The starting design was a 94-residue helical minibinder, modelled with its first and third helices against a response regulator transcription factor from an unclassified Roseateles. The target sequence may cover just one domain of that protein.

Target: MASVIVIDEDEPVRALLAEWLAAAGHDVVLAQRGASGGGTAVALVVIDLPRPRERGAALLAPLRVAWPGVRIVGLSTQLRASLPPGSPLLRELGLARLLAKPCTRAELLAAVDAALHPR

Starting design: NDEEIDAEIKKEIEELEAELVELEAKVAAAEAEGDEEALEELRKKLEKLLRKIKKKYAEVEKIKFSDPKKMIIRKTYLKMLIQHTERRIRQLDN

Co-folded model of the target and the binder:
Amino acid sequence: MASVIVIDEDEPVRALLAEWLAAAGHDVVLAQRGASGGGTAVALVVIDLPRPRERGAALLAPLRVAWPGVRIVGLSTQLRASLPPGSPLLRELGLARLLAKPCTRAELLAAVDAALHPR
Amino acid sequence: NDEEIDAEIKKEIEELEAELVELEAKVAAAEAEGDEEALEELRKKLEKLLRKIKKKYAEVEKIKFSDPKKMIIRKTYLKMLIQHTERRIRQLDN
């Protein structure tokens, strides 16, 4: 069974997102300082990206080192609307989805399902 | 106890979110058809829903959980729904 990691500096939001994912049947793992992917398979990361165009590459690079090939769903308050699939920014950053924040539970779960099952 | 109260609040919030999702689907359909009368009716329904969500937020603030993290998480969910609904209404004002 593969795990989902949630990264968000806003502790109550992080807890809420984790609760939604766990209730949907995902194995949610809290990010730990210094933890490696060597002992845990990680299928997907949900991450807050406050400035995806300006800072997204820098924020995402450590994730790619820690979990090569991991699927990533971003959330950002900078967006007026979630990016449609196939948007150039998704390819440029290597994101499966990028959602406008705040998102609904339904939007998050649909994005995570789509990221895990791209067909 | 806290668990029963929290489960009831969580269910109520999820029902409000379900109303929002349903209205958003209707807005998308009305936008695709250019149905201005339907969009005005849906805007009014979104405003009514926003008032329901804000009322629930005020109710949750008065609940004394023994674990304050439960109140904070439920308020965060409602705040996210309030902000999301407000954004949708602003989009329809243009």

Helix 3 made most of the contacts. Its I72, I73, T76 and Y77 lay along a target helix, covering P12, V13, A15, L16 and W20, while R74 paired with the target's E19. Further along, the binder's M80, Q83, H84 and R87 met the target loop running from P102 to T104. From helix 1, K10 paired with the target's E19, and E14 and E17 reached the target's R105.

All structures and effects described here came from computer predictions, and none was measured. Each mutant was built on, and compared with, the working design, meaning the best one up to that point.

## K10M

K10M was predicted to impair binding. The helix 1 lysine had formed a salt bridge with the target's E19, which methionine only grazed, and the binder's M80 also lost touch with the target's W20. An uncharged side chain was probably a poor partner for that carboxylate. The starting design stayed in place.

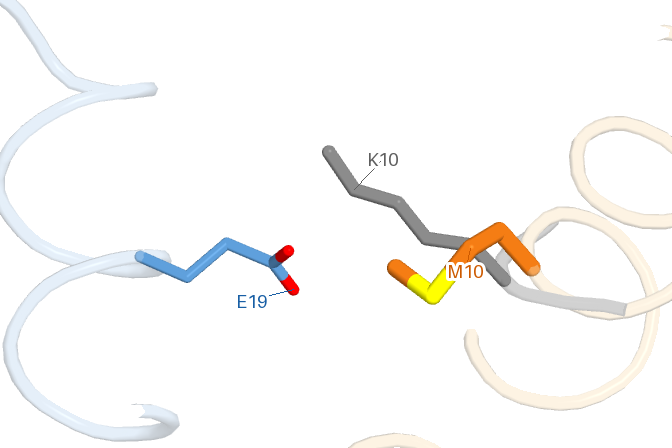
K10M beside the target's E19, with the old side chain in gray, the new one in orange and target residues in blue. These views use one predicted model apiece and draw its polar contacts as dashes; the text counts only contacts that most of the models share.

## E17A

With E17A, the design was predicted to bind much more weakly. This helix 1 glutamate had packed against the target's T104 and R105, making both a salt bridge and a backbone hydrogen bond with R105. Alanine made no lasting contact. The binder's K10, H84 and R87 lost their interactions too, and new ones from Y77 and M80 did not compensate. The spread of these changes suggested that the glutamate helped position the whole binder.

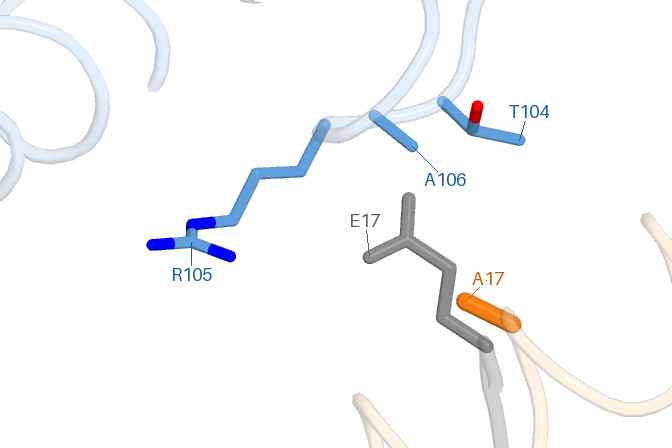
E17A with the target's T104, R105 and A106.

## H84S

H84S was predicted to weaken binding. On helix 3, histidine had rested against the target's T104, whereas serine only brushed P102. The small side chain was probably too short to cover this part of the loop, and the histidine was retained.

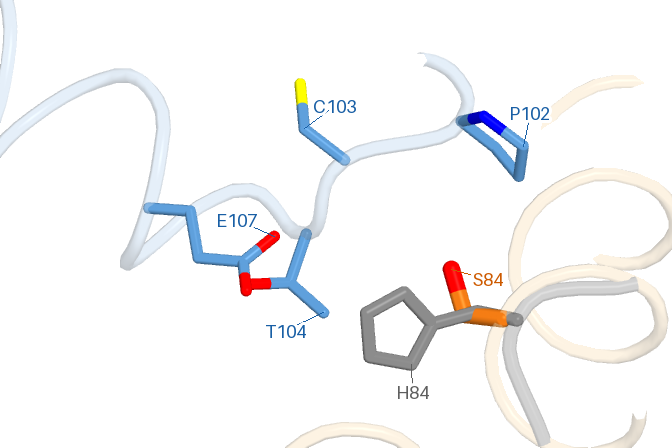
H84S with the target's P102, C103, T104 and E107.

## M80F

M80F was predicted to improve binding. From the middle of the helix 3 contact face, methionine had touched the target's W20 and P102. Phenylalanine kept both and added V13, L16, K101 and C103, spanning the target's helix and loop. A broad, rigid ring likely filled this largely nonpolar site better than a thin, flexible chain. The binder's T76 also gained contact with the target's L16, although the K10 salt bridge disappeared. This mutant became the working design.

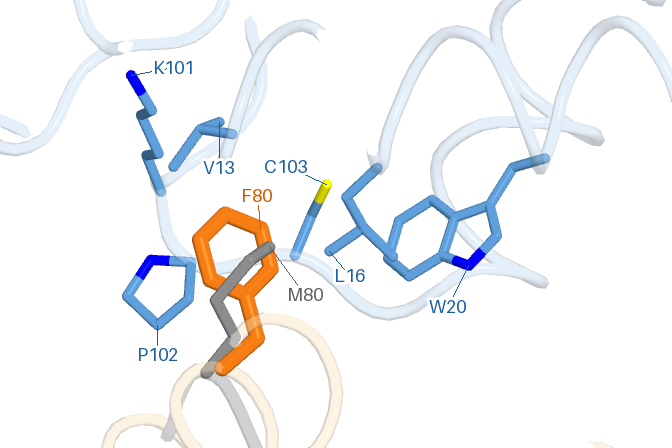
M80F among the target's V13, L16, W20, K101, P102 and C103.

## E17R

A large loss of binding was predicted for E17R. In the working design, the glutamate packed against the target's T104 and R105 and hydrogen-bonded to the backbone of R105 and A106. With arginine, the binder could not be placed reliably, leaving no new contacts to interpret. Those backbone positions begin a target helix, where free NH groups typically welcome a carboxylate, so a positive side chain was plausibly a mismatch, especially next to R105.

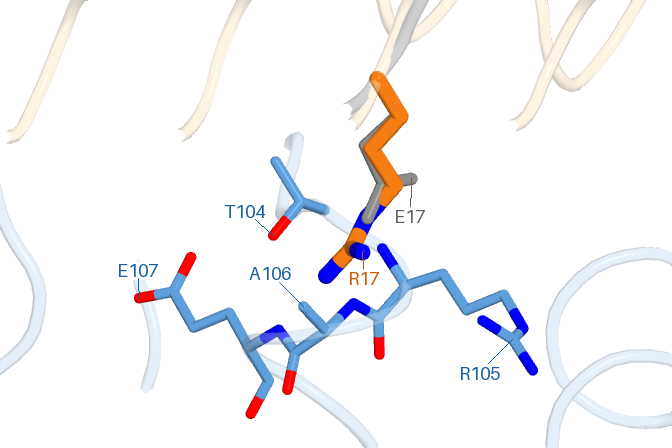
E17R, laid onto the earlier design's pose, with the target's T104, R105, A106 and E107.

## Q83D

Q83D was predicted to impair binding severely. Both the glutamine and the aspartate on helix 3 packed against the target's P102, so the contacts did not explain the drop. Possible costs included partly burying a charge against a proline ring and aspartate's low preference for helices. The glutamine stayed.

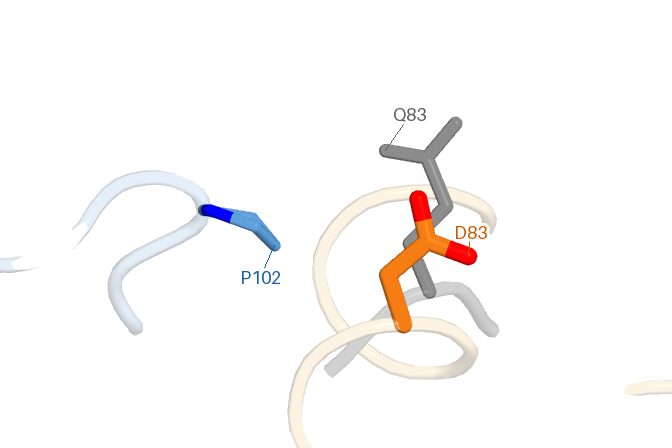
Q83D next to the target's P102.

## I73W

The I73W mutant was predicted to bind far more weakly. Isoleucine, early in helix 3, had sat against the target's A15 and L16, while the tryptophan version had no dependable binding pose. Both residues are hydrophobic, so size and shape were the likelier problem: an indole may not have fitted where the helices lay close together.

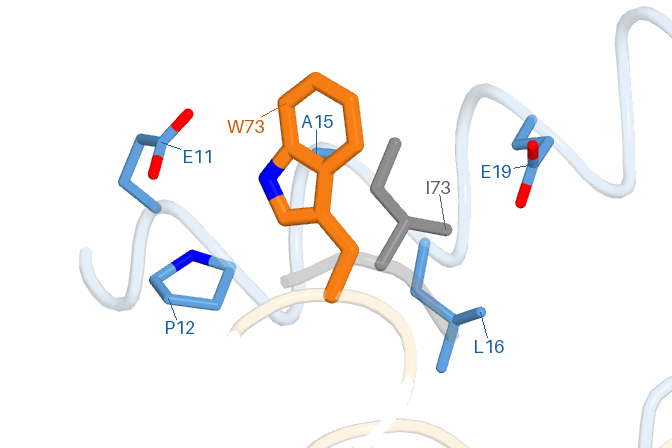
I73W with the target's E11, P12, A15, L16 and E19.

## H84F

For H84F, the prediction was tighter binding. In the working design, histidine touched the target's T104 and hydrogen-bonded to the backbone of P102. Phenylalanine gave up that bond but lay across P102, C103 and T104. Read alongside the serine result, this suggested that covering the loop with a ring mattered more than offering it a polar group. The working design now carried M80F+H84F.

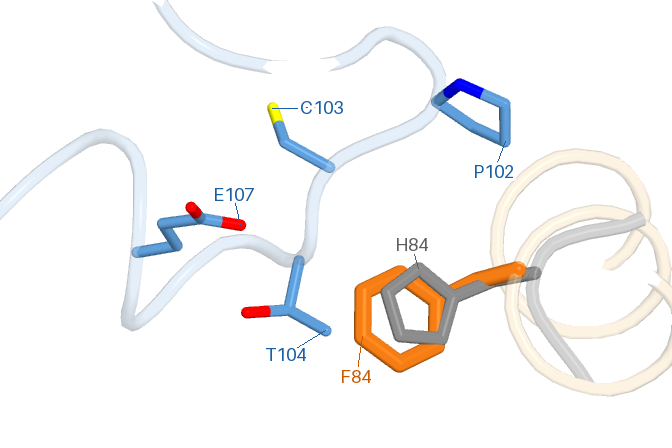
H84F with the target's P102, C103, T104 and E107.

## L81D

L81D was predicted to reduce binding. The helix 3 leucine had only skimmed the target's T104, as did the aspartate, while the binder's V21 gained contact with the target's A106. These contacts offered no clear cause. A charge at the edge of the interface, or a less stable helix, might have been responsible. Leucine was kept.

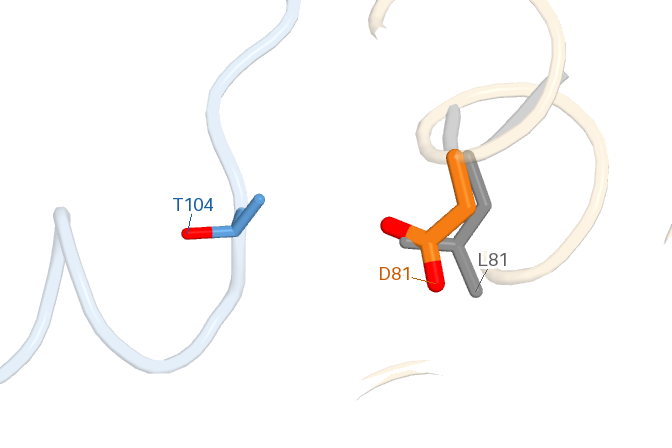
L81D near the target's T104.

## N1S

N1S left predicted binding essentially unchanged. The position was at the binder's amino terminus, where neither asparagine nor serine made sustained contact with the target. That fitted a neutral exchange of small polar residues, and the replacement was not adopted.

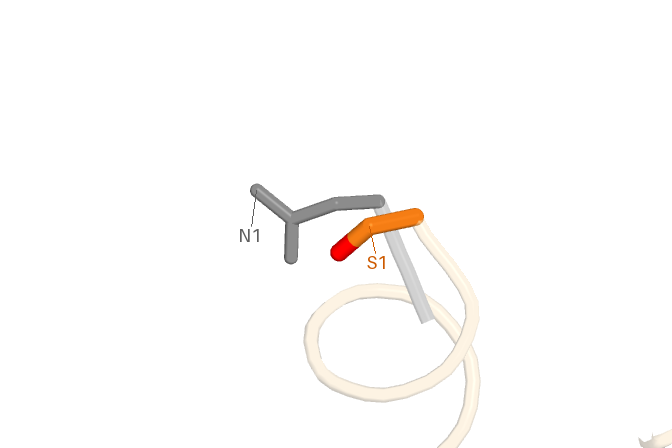
N1S, with no target residue close enough to be drawn.

## Y77P

Y77P was predicted to impair binding greatly. Tyrosine had reached from helix 3 to the target's L16, W20 and R105, and no trustworthy pose emerged with proline. Proline removes the aromatic ring and also lacks the backbone NH that a helix needs. Lost packing and a distorted helix could both have contributed, and this mutant could not separate them.

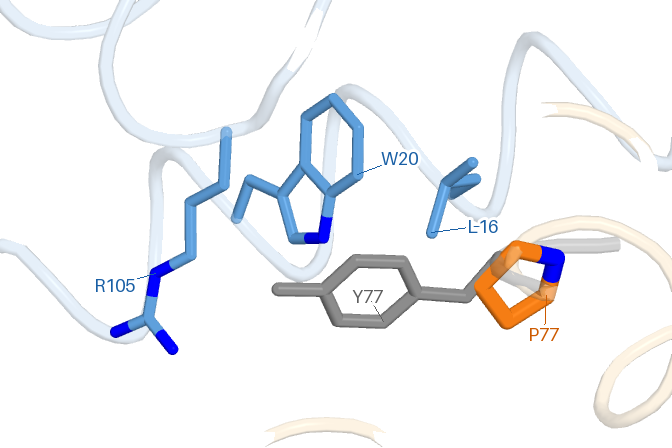
Y77P with the target's L16, W20 and R105.

## L81A

L81A was predicted to bind about as well as the working design, which remained as it was. Alanine lost the leucine's faint contact with the target's T104, and the binder's V21 again picked up the target's A106. Leucine's bulk therefore seemed dispensable, implying that the earlier L81D penalty came from something aspartate introduced.

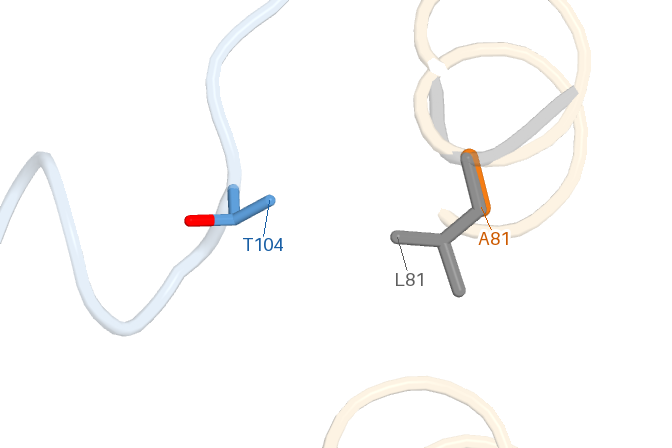
L81A near the target's T104.

## R87G

Predicted binding fell sharply with R87G. Arginine had extended from helix 3 to hydrogen-bond with the backbone of the target's P102, and glycine made no persistent contact. Losing that bond was a likely cause, though glycine could also have loosened the helix.

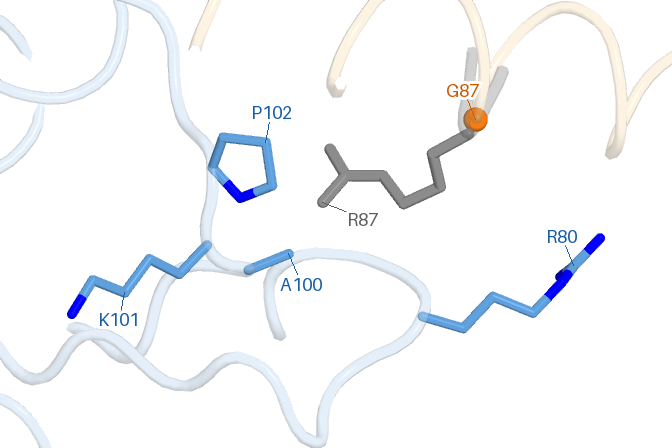
R87G with the target's R80, A100, K101 and P102.

## V21T

V21T was predicted to bind more weakly. The helix 1 valine had packed against the target's T104, while threonine lost that contact and only just reached A106. The two have similar shapes, but threonine has a hydroxyl in place of a methyl, which suggested that this spot preferred a nonpolar surface. Valine stayed.

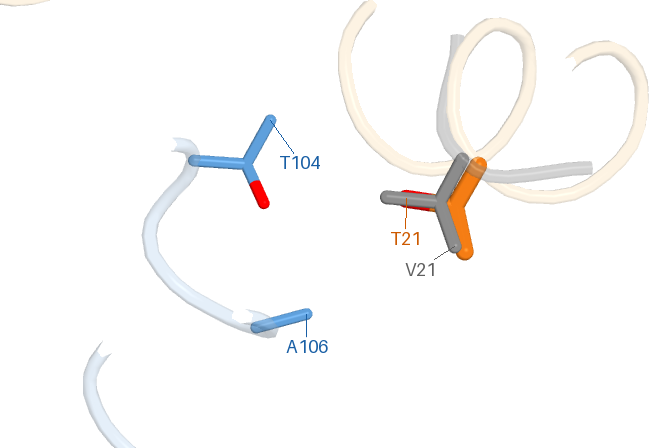
V21T with the target's T104 and A106.

## Q91E

Q91E was predicted to weaken binding considerably. Near the end of helix 3, glutamine had hydrogen-bonded to the backbone of R80 in a target loop, which glutamate hardly touched. A nearby arginine might seem to invite an acid, but no salt bridge formed. The bond probably relied on glutamine's amide donating a hydrogen to a backbone carbonyl, something a carboxylate cannot do.

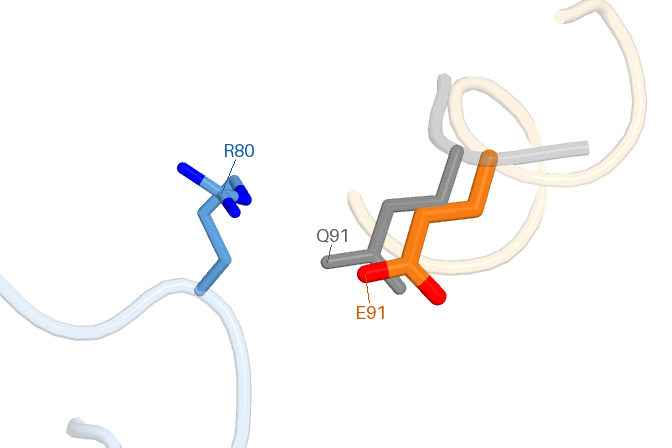
Q91E beside the target's R80.

## E17Y

Much weaker binding was predicted for E17Y. Where glutamate had hydrogen-bonded to the backbone of the target's R105 and A106, tyrosine left the binder without a reliable pose. Its hydroxyl can form hydrogen bonds, but a neutral group on a bulky ring apparently could not stand in for the carboxylate.

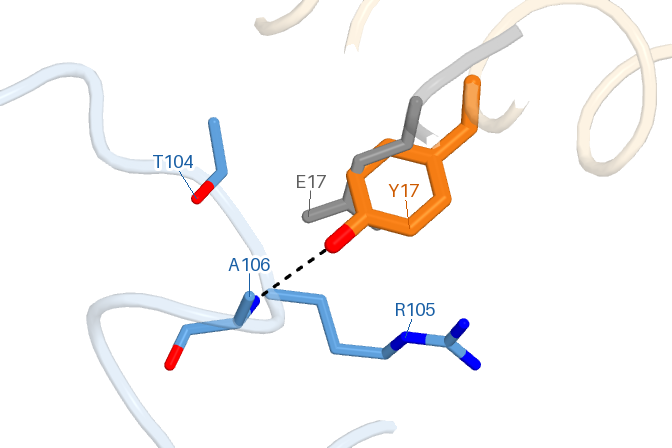
E17Y with the target's T104, R105 and A106.

## R87Q

The R87Q replacement was predicted to impair binding heavily. Glutamine hydrogen-bonded to the backbone of the target's R80 instead of P102, so it changed partners without preserving the benefit. Because glutamine suits helices, this made helix loosening an unlikely common explanation for the losses here. Arginine's reach to P102, and perhaps its charge, fitted both mutants better.

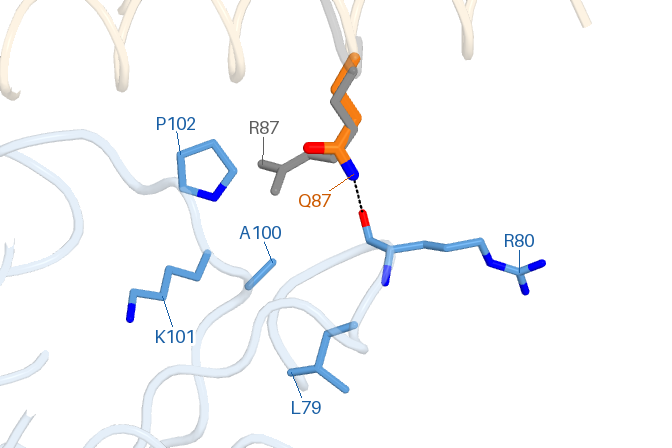
R87Q with the target's L79, R80, A100, K101 and P102.

## E17F

E17F was predicted to bind far more weakly than the working design. As with tyrosine, the complex could not be modelled with confidence. Phenylalanine's side chain had no way to reproduce glutamate's hydrogen bonds to the target's R105 and A106. The ring that had helped at binder positions 80 and 84 seemed unsuited to this polar site.

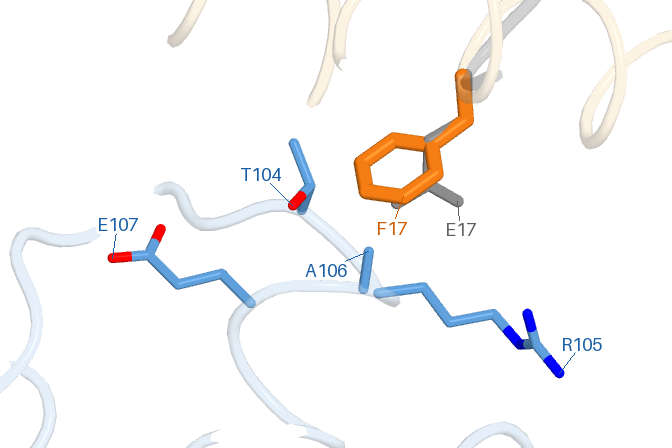
E17F, laid onto the earlier design's pose, with the target's T104, R105, A106 and E107.

## E17Q

E17Q, too, was predicted to impair binding greatly. Glutamine made only glancing contact with the target's T104, R105 and A106, the backbone hydrogen bonds were gone, and the binder's Y77 lost its contact with R105. Since glutamine is almost the same size as glutamate, this was the clearest sign that the charged carboxylate itself mattered. The glutamate was retained.

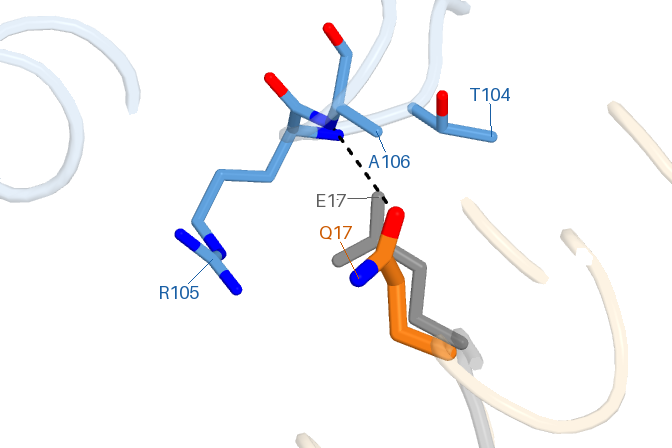
E17Q with the target's T104, R105 and A106.

## The final design and the target's preferences

The best design overall carried M80F+H84F. It was predicted to bind much more tightly than the starting design, with a confidently modelled interface.

Final design: NDEEIDAEIKKEIEELEAELVELEAKVAAAEAEGDEEALEELRKKLEKLLRKIKKKYAEVEKIKFSDPKKMIIRKTYLKFLIQFTERRIRQLDN

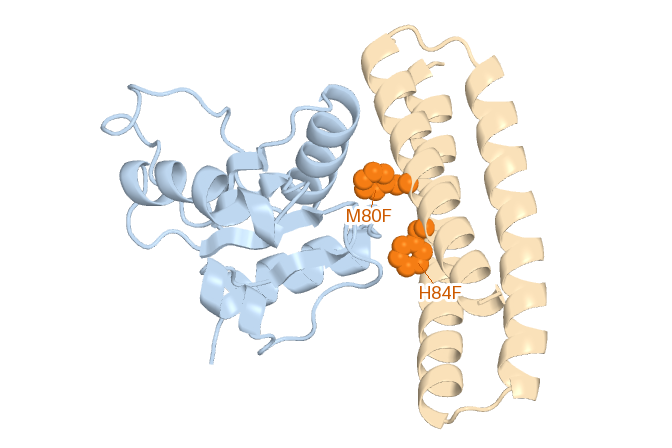
The final complex, with the target in pale blue, the binder in pale orange and the side chains that differ from the start as orange spheres.

The predictions favored a hydrophobic center on helix 3. Phenylalanine at binder position 80 linked the target's V13, L16 and W20 to its K101–C103 loop, and another at 84 covered P102 to T104. Beside them, the binder's I73 and Y77 were best left alone, and V21 was preferred to its polar counterpart. The binder's I72, T76 and R74 also contacted the target but were never varied.

Around that center, the predictions favored specific polar side chains, each bonded to target backbone: glutamate at binder position 17 for R105 and A106, arginine at 87 for P102, and glutamine at 91 for R80. Even E17Q and Q91E, which barely changed shape, carried large predicted penalties. Lysine at 10 beat methionine in the starting design, though its salt bridge did not persist.

In the binder, the predictions argued against any of the tested substitutes for E17, aspartate at 81 or 83, tryptophan at 73, proline at 77, serine at 84, and glycine or glutamine at 87. Serine at 1 and alanine at 81 were tolerated, with no predicted gain in binding.